Scientist: The target is a bacterial plasmid maintenance system killer protein.

Target sequence: MIRTIKHTGLKRLFERDETKGLPADKIKRIKAILFALETATSPEQLNLFPGARVHPLKGDLKGYWSASVSGNWRIIFRYDEGDVYDVDLVDYH

Starting nanobody, numbered sequentially: QLQLVESGGGLVQAGGSMRLSCAASRNIINFLMGWHRQAPGKQRELVAKIFGSRTDYADSVKGRFTISRDNTKNTVYLQMNSLKVEDTAVYYCAAYDAREIESYWGQGTQVTVSS

Backbone model:
């Protein structure tokens, strides 16, 4: 279950269904990933989405996971025993 | 389609308790269910959510509000204790179906907390 969302645009989308500050053509996939994070028992479950390439991050982001939205857009999150923290949307341009 | 109907709102004195109900038109076992509220002049905010046995709450209501569900009655509850004037709002029931990526909203029920 998602406990915290870091990205303001994702927080607005999740709480109020507001799309401002998000890639307009990726809203449906972003919503699907957020709902999957709410119900997921492991980060690897997000690999059900084509091209998600779910993997753990290293270095300064140790404990975080990455899931591809599309192109350079990633959802990153910290995962601990069914709970999801610090959900963020990043662009690795 | 899923229809949601809230009930149980009304007027209550500060420090009092109230229980809201959200009746669903069909089985809700696979839905993420939530309560949201919108106070006058404020943006709508998430209050509580439940999926299976997992729950989460806004910091402003932790320890005072409890979300629960009865899947045999297709109903979600919000038990509100130690009510404050700032809890005055329209409360909305919401349902999220991850399989169809759909969200459903009730019409809302007014809660008014008087000092």
């Amino acid at each position: 279950m998602i406990r915290t969302i870091k990205h303001t645009g994702l927080k607005r989308l999740f709480e109020r269904d507001e799309t401002k500050g998000l890639p307009a053509d990726k809203i449906k996939r972003i919503k699907a990933i957020l709902f999957a994070l709410e119900t997921a028992t492991s980060p690897e479950q997000l690999n059900l989405f084509p091209g998600a390439r779910v993997h753990p991050l290293k270095g300064d982001l140790k404990g975080y996971w990455s899931a591809s939205v599309s192109g350079n857009w990633r959802i990153i999150f910290r995962y601990d025993e069914g709970d999801v923290y610090d959900v963020d949307l990043v662009d690795y341009h | 389609q899923l229809q949601l109907v809230e009930s149980g709102g009304g007027l209550v004195q500060a420090g009092g308790s109230m229980r809201l109900s959200c009746a669903a038109s069909r089985n809700i076992i696979n839905f993420l269910m939530g309560w949201h509220r919108q106070a006058p002049g404020k943006q709508r905010e998430l209050v509580a959510k439940i999926f299976g046995s997992r729950t989460d709450y806004a910091d402003s209501v932790k320890g005072r509000f409890t979300i629960s569900r009865d899947n045999t009655k297709n109903t979600v509850y919000l038990q509100m204790n130690s009510l404050k004037v700032e809890d005055t709002a329209v409360y909305y029931c919401a349902a999220y179906d991850a399989r169809e990526i759909e969200s459903y909203w009730g019409q809302g029920t007014q809660v008014t907390v008087s000092s």

Colleague: Every structure and binding change we discuss is a computational prediction rather than an observation.

Scientist: Should I prioritize Phe51 to Tyr, in the binder's CDR2, when choosing what to make?

Colleague: No particular reason; predicted binding is about the same. Either ring rests against the target's Thr39, and the added hydroxyl finds no new partner. The starting design remains the parent sequence.

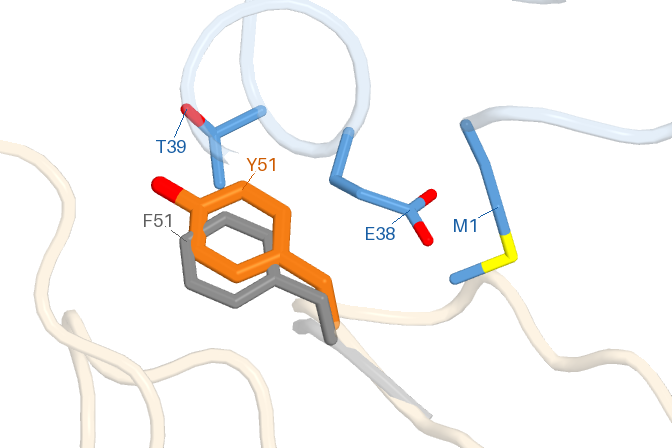
Phe51 to Tyr near target Met1, Glu38 and Thr39, with the old side chain gray, the new one orange and target residues blue. Here and below, any dashes link polar atoms that lie close in one sampled model; the text counts only contacts that most of the models share.

Scientist: Does combining Leu32 to Val in CDR1 with Lys49 to Thr and Ile50 to Val in CDR2 sacrifice binding strength?

Colleague: Yes, a great deal of predicted strength is lost. In the parent sequence, Leu32 touches target Phe14 and Glu38, while Lys49 forms a salt bridge with that glutamate and a hydrogen bond to the target's Ile2 backbone. Ile50 only grazes target Met1. Losing lysine's reach and charge is a plausible cause, but three residues change together and the candidate cannot be placed reliably.

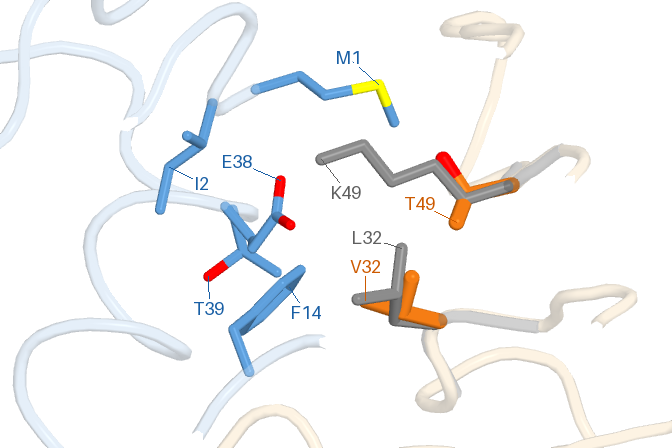
Lys49 to Thr and Leu32 to Val, laid onto the parent's pose near target Ile2, Phe14 and Glu38.

Scientist: Hypothetically, would Lys49 to Tyr, Asp56 to Tyr and Ile101 to Tyr make this binder worse or better?

Colleague: Far worse, by prediction, with no dependable bound arrangement. Neutral tyrosines cannot keep CDR2's salt bridges, from Lys49 to target Glu38 and from Asp56 to target Arg3. In CDR3, a larger ring also replaces Ile101 beside target Lys28, Lys31 and Ala32. Any of these could contribute.

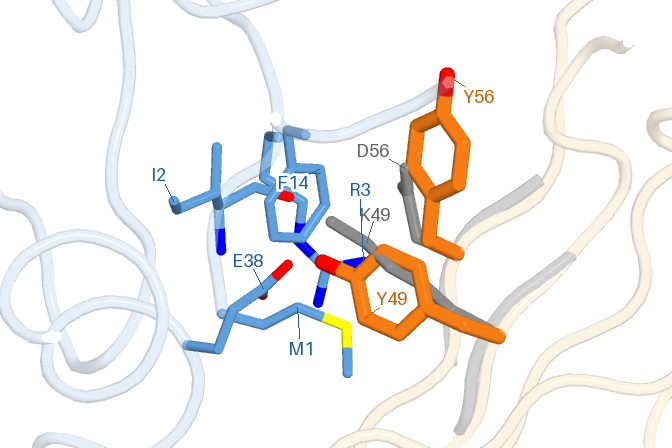
Lys49 to Tyr and Asp56 to Tyr, laid onto the parent's pose near target Arg3 and Glu38.

Scientist: Should I prioritize Ser103 to Tyr, in CDR3?

Colleague: No particular reason; modelled binding hardly moves. Serine just brushes target Asp17, whereas tyrosine lies against Asp17, Lys31 and Phe35. The broader contact brings no clear gain, so the parent sequence stays.

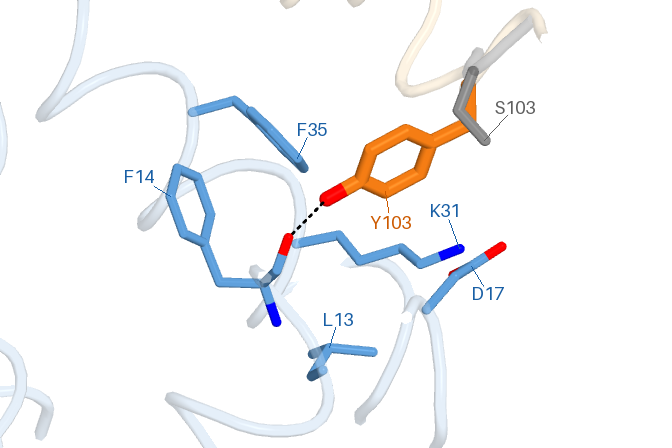
Ser103 to Tyr near target Asp17, Lys31 and Phe35.

Scientist: Does Thr55 to Glu, in CDR2, sacrifice binding strength?

Colleague: No, predicted strength is roughly preserved. Both residues hydrogen-bond to target Arg3 through their own backbone, which probably explains why the side chain can change. The parent sequence keeps threonine.

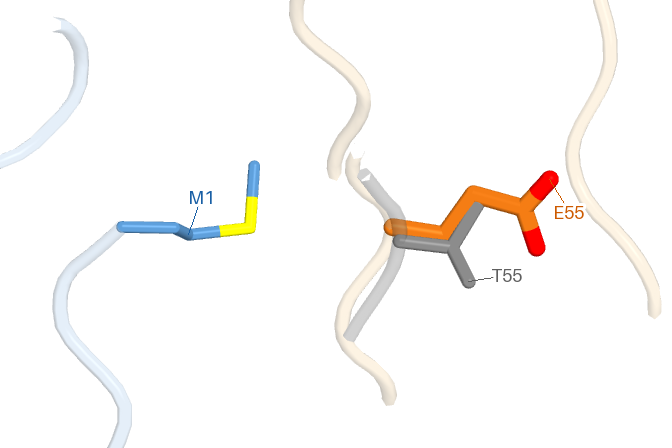
Thr55 to Glu near target Met1.

Scientist: Would Ser103 to Trp make binding worse or better?

Colleague: Neither, in the model. The large ring makes fuller contact with target Asp17, while the binder's framework Gln43 loses its hydrogen bond to target Arg16. Those effects may offset each other, and the substitution is not kept.

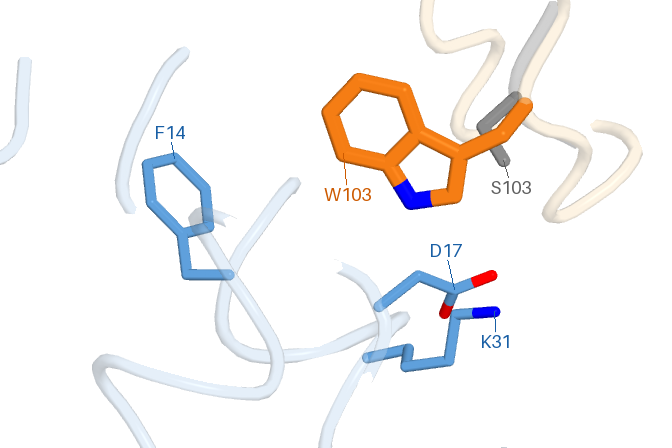
Ser103 to Trp near target Phe14, Asp17 and Lys31.

Scientist: Should I prioritize a candidate with Phe51 to Met, Asp56 to Glu and Tyr96 to Ala?

Colleague: No, deprioritize it; predicted binding falls sharply, and no convincing complex emerges. Alanine removes the CDR3 ring that meets target Phe35, and methionine replaces the ring against target Thr39. Glutamate keeps the charge facing target Arg3, but its extra length may disturb that pairing. These effects cannot be separated here.

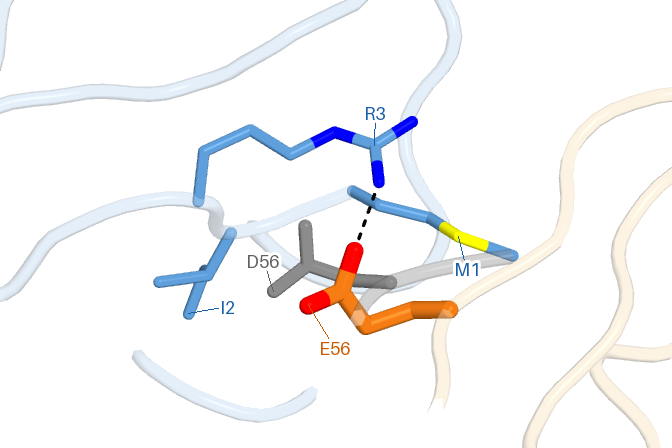
Asp56 to Glu near target Met1, Ile2 and Arg3.

Scientist: Does Tyr96 to Arg sacrifice binding strength?

Colleague: No, predicted strength improves. Tyrosine contacts target Phe35, while arginine reaches both Phe14 and Phe35. Its long chain and flat, positively charged tip can lie favorably against aromatic rings, which may explain the gain. This candidate becomes the parent sequence.

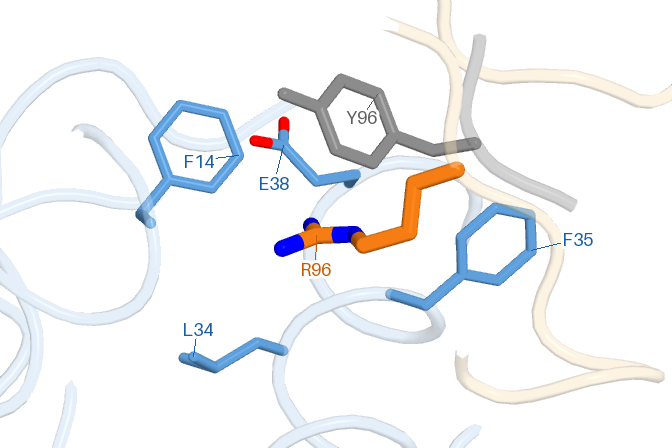
Tyr96 to Arg near target Phe14, Leu34, Phe35 and Glu38.

Scientist: Hypothetically, would Lys49 to Tyr, Asp56 to Gln and Asp97 to Phe make it worse or better?

Colleague: Much worse, the model predicts, and its position on the target becomes uncertain. The charges that pair with target Glu38 and Arg3 both disappear again, which is a likely cause. Asp97 in CDR3 only skims target Phe35, though a bulky ring there could add its own problems.

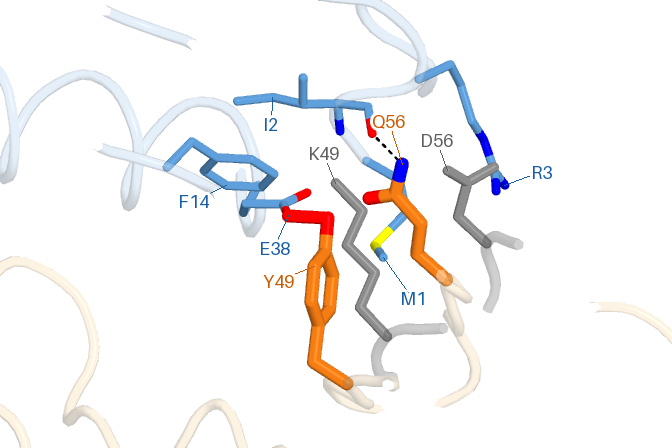
Lys49 to Tyr and Asp56 to Gln near target Arg3, Phe14 and Glu38.

Scientist: Should I prioritize Arg54 to Leu, in CDR2?

Colleague: No, deprioritize it; computed binding drops steeply. Both side chains touch target Met1, so the immediate contacts do not explain the loss. In the starting design's model, however, Arg54 also forms a salt bridge with target Asp83, suggesting an electrostatic role that leucine cannot fill.

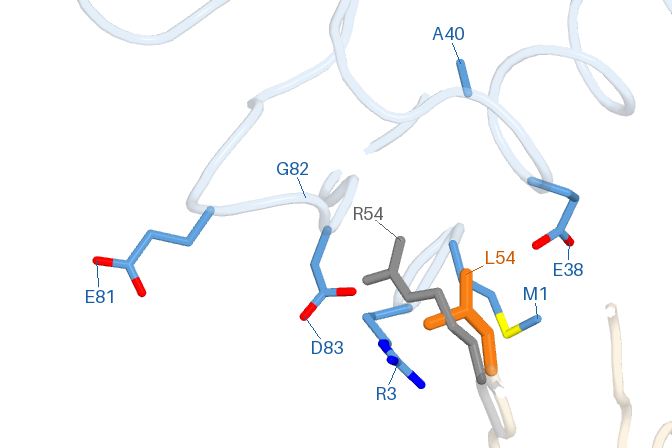
Arg54 to Leu near target Met1, Gly82 and Asp83.

Scientist: With Arg96 in place, does Ser103 to Tyr sacrifice binding strength?

Colleague: No, expected strength is about the same. Tyrosine turns a marginal touch on target Asp17 into contact with Asp17 and Lys31. In the binder's framework, Trp105 gains contact with target Asp17 while Leu46 loses target Phe14, possibly an even trade. The parent sequence is unchanged.

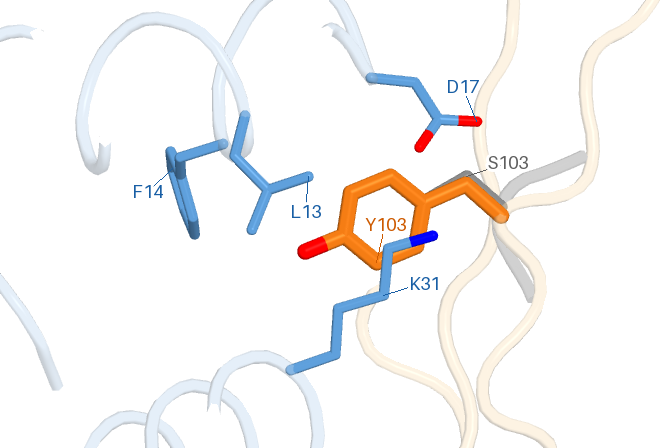
Ser103 to Tyr near target Leu13, Phe14, Asp17 and Lys31.

Scientist: Would Asp56 to Gln, Arg96 to Trp and Ser103 to Arg make binding worse or better?

Colleague: Worse, by prediction, despite new contacts. Trp96 adds target Lys31 and Leu34 to the two phenylalanines. Arg103 hydrogen-bonds to the target's Phe14 backbone and forms a salt bridge with its Asp17, which also gains a hydrogen bond from binder Trp105. However, Gln56 offers target Arg3 a hydrogen bond in place of a salt bridge. Losing the charge at 56 or 96 may outweigh the additions.

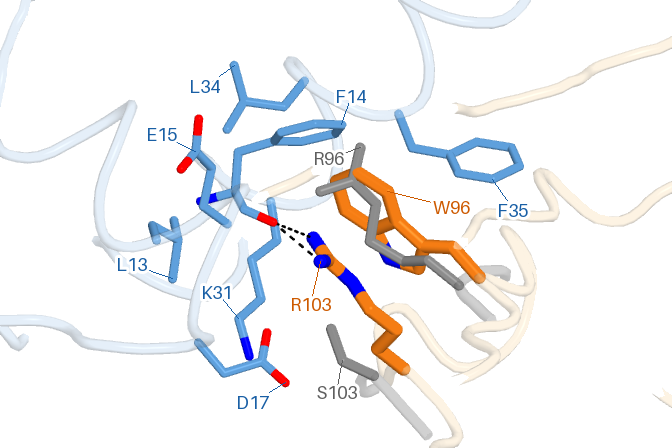
Arg96 to Trp and Ser103 to Arg near target Phe14, Asp17, Lys31, Leu34 and Phe35.

Scientist: Should I prioritize Ala98 to Gly, in CDR3?

Colleague: Yes, prioritize it; predicted binding rises. Alanine's methyl sits against target Phe35, which glycine scarcely reaches, so added contact at this position is not the explanation. Perhaps glycine relieves crowding or lets the loop settle differently. It joins Arg96 in the parent sequence.

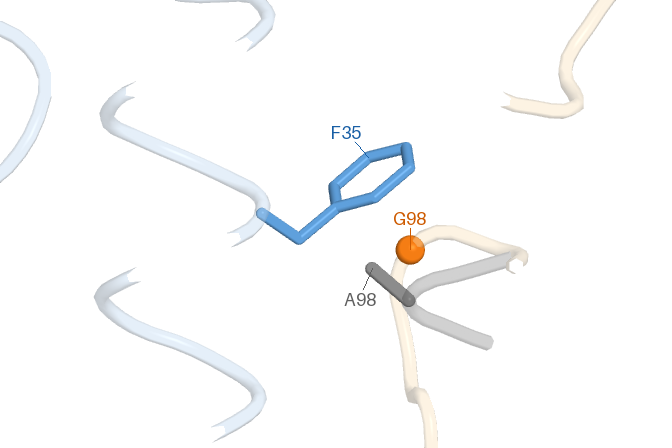
Ala98 to Gly near target Phe35.

Scientist: Does Arg99 to Ser, next along the loop, sacrifice binding strength?

Colleague: No, modelled strength is essentially preserved. Neither residue holds a consistent contact with the target, which fits the lack of effect. The parent sequence stays as it is.

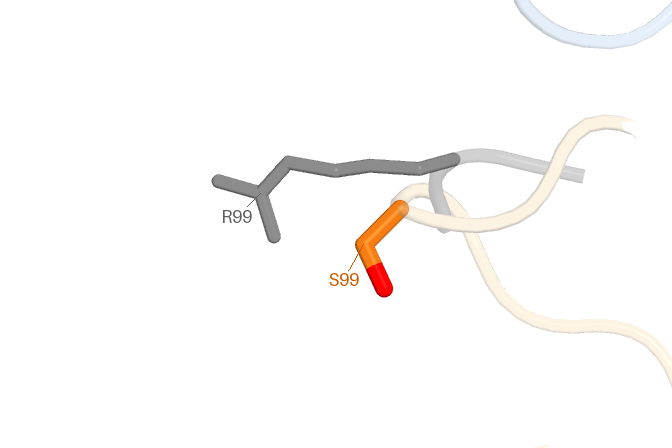
Arg99 to Ser, with no target residue close enough to be drawn.

Scientist: Hypothetically, would Arg54 to Phe make this binder worse or better?

Colleague: Far worse in the prediction, with no trustworthy placement on the target. In this parent sequence, Arg54 lies against target Met1, hydrogen-bonds to the Gly82 backbone and forms a salt bridge with Asp83, despite the target's like-charged Arg3 nearby. Phenylalanine can supply neither polar interaction, which probably accounts for much of the loss.

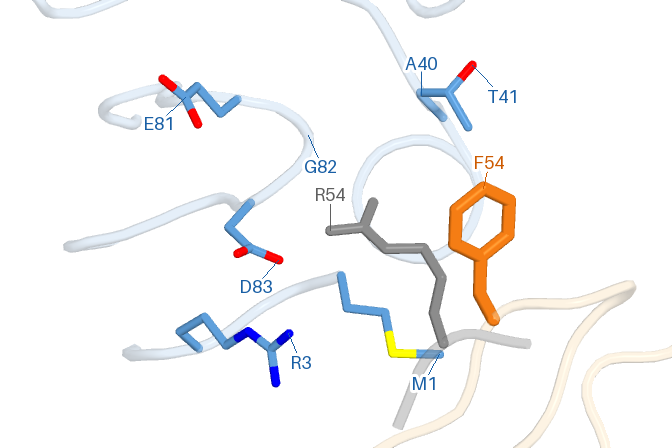
Arg54 to Phe near target Met1, Arg3, Gly82 and Asp83.

Scientist: Should I prioritize Phe51 to His together with Arg96 to Tyr and Gly98 to Ala?

Colleague: No, deprioritize it; expected binding falls a long way. His51 still meets target Thr39, and Tyr96 and Ala98 rest against target Phe35 again. Gone are the hydrogen bonds that Arg96 now makes to the target's Phe14 backbone and that binder Gln43 makes to target Arg16. Undoing two favorable substitutions probably matters, though histidine's share is unknown.

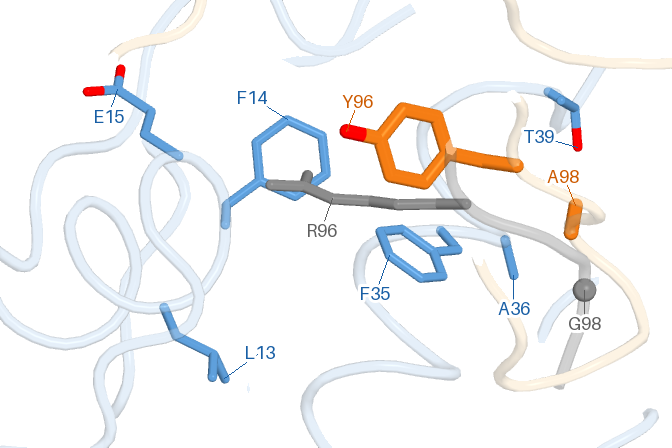
Arg96 to Tyr and Gly98 to Ala near target Phe14, Phe35 and Thr39.

Scientist: Does Arg54 to Ser sacrifice binding strength?

Colleague: Yes, predicted strength is sacrificed. Serine keeps contact with target Met1 but loses the links to Gly82 and Asp83. The penalty is milder than with leucine or phenylalanine, perhaps because a small polar group suits these charged surroundings better than a bulky hydrophobic one. Arg54 stays.

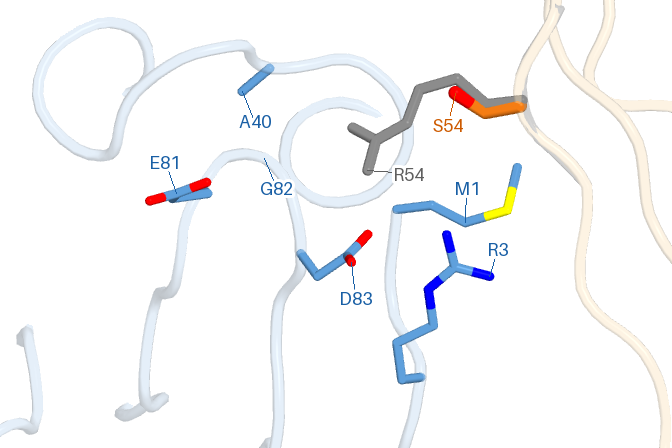
Arg54 to Ser near target Met1, Arg3, Gly82 and Asp83.

Scientist: Would Arg99 to Ser, Glu100 to Gly and Ser103 to Tyr together make binding worse or better?

Colleague: Better, the model predicts, and all three are kept. Positions 99 and 100 go from no consistent contact to lightly brushing target Lys28 and Ala32, with Gly100 also grazing Lys31. Where Ser103 only skims target Asp17 and Lys31, tyrosine settles against both and Leu13. Binder Trp105 also gains a hydrogen bond to that aspartate.

Arg99 to Ser alone changes little, as does Ser103 to Tyr in earlier parents. Glycine may let the loop seat the tyrosine better, but it is never tried alone, so the credit belongs to the combination.

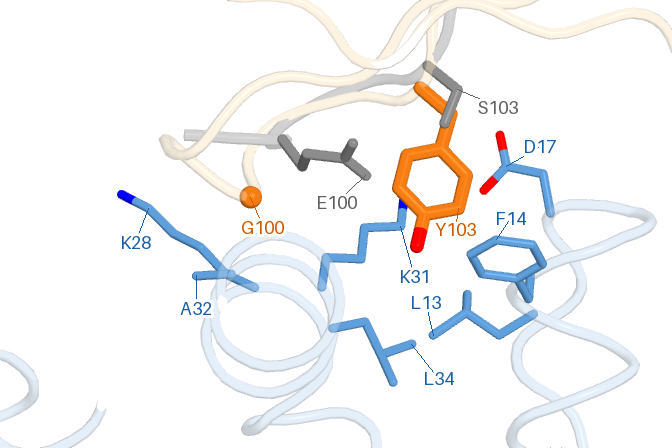
Ser103 to Tyr and Glu100 to Gly near target Leu13, Asp17, Lys28, Lys31 and Ala32.

Scientist: Which candidate is best overall?

Colleague: That last one, carrying Tyr96 to Arg, Ala98 to Gly, Arg99 to Ser, Glu100 to Gly and Ser103 to Tyr. Its predicted binding is far better than the starting design's, and its interface is modelled with confidence.

Final sequence: QLQLVESGGGLVQAGGSMRLSCAASRNIINFLMGWHRQAPGKQRELVAKIFGSRTDYADSVKGRFTISRDNTKNTVYLQMNSLKVEDTAVYYCAARDGSGIEYYWGQGTQVTVSS

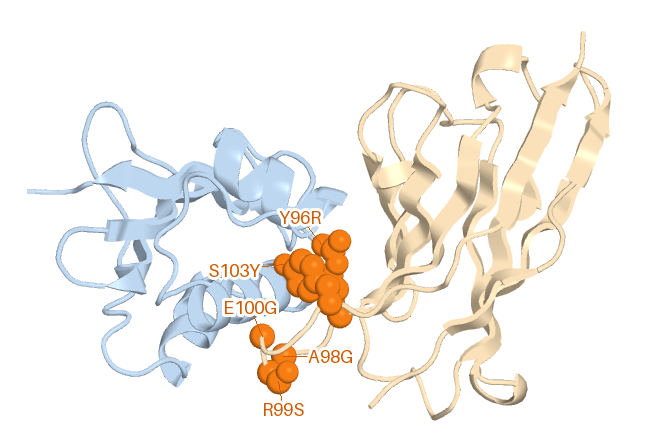
The whole final complex, with the target pale blue, the binder pale orange and side chains that differ from the start as orange spheres.

Scientist: What does this target want from a binder?

Colleague: The predictions favor a CDR2 with complementary charges: Lys49 for target Glu38, Arg54 for target Asp83 and Asp56 for target Arg3. The evidence is most direct for Arg54, since the other two change only in combinations.

Around these, the favored design keeps hydrophobic Leu32 against target Phe14 and Phe35, and a ring at 51, Phe or Tyr, suits target Thr39. The framework contributes contacts too, although no substitution tests them: His36 and Leu46 meet target Glu15, Gln43 and Arg44 meet target Arg16, and Trp105 meets target Asp17.

In CDR3, the predictions favor arginine at 96 beside target Phe14, glycine at 98, and small residues at 99 and 100 combined with tyrosine at 103. They argue against neutralizing the CDR2 charges, especially with a hydrophobic residue at 54, and against assuming that a larger side chain helps simply because it touches more of the target.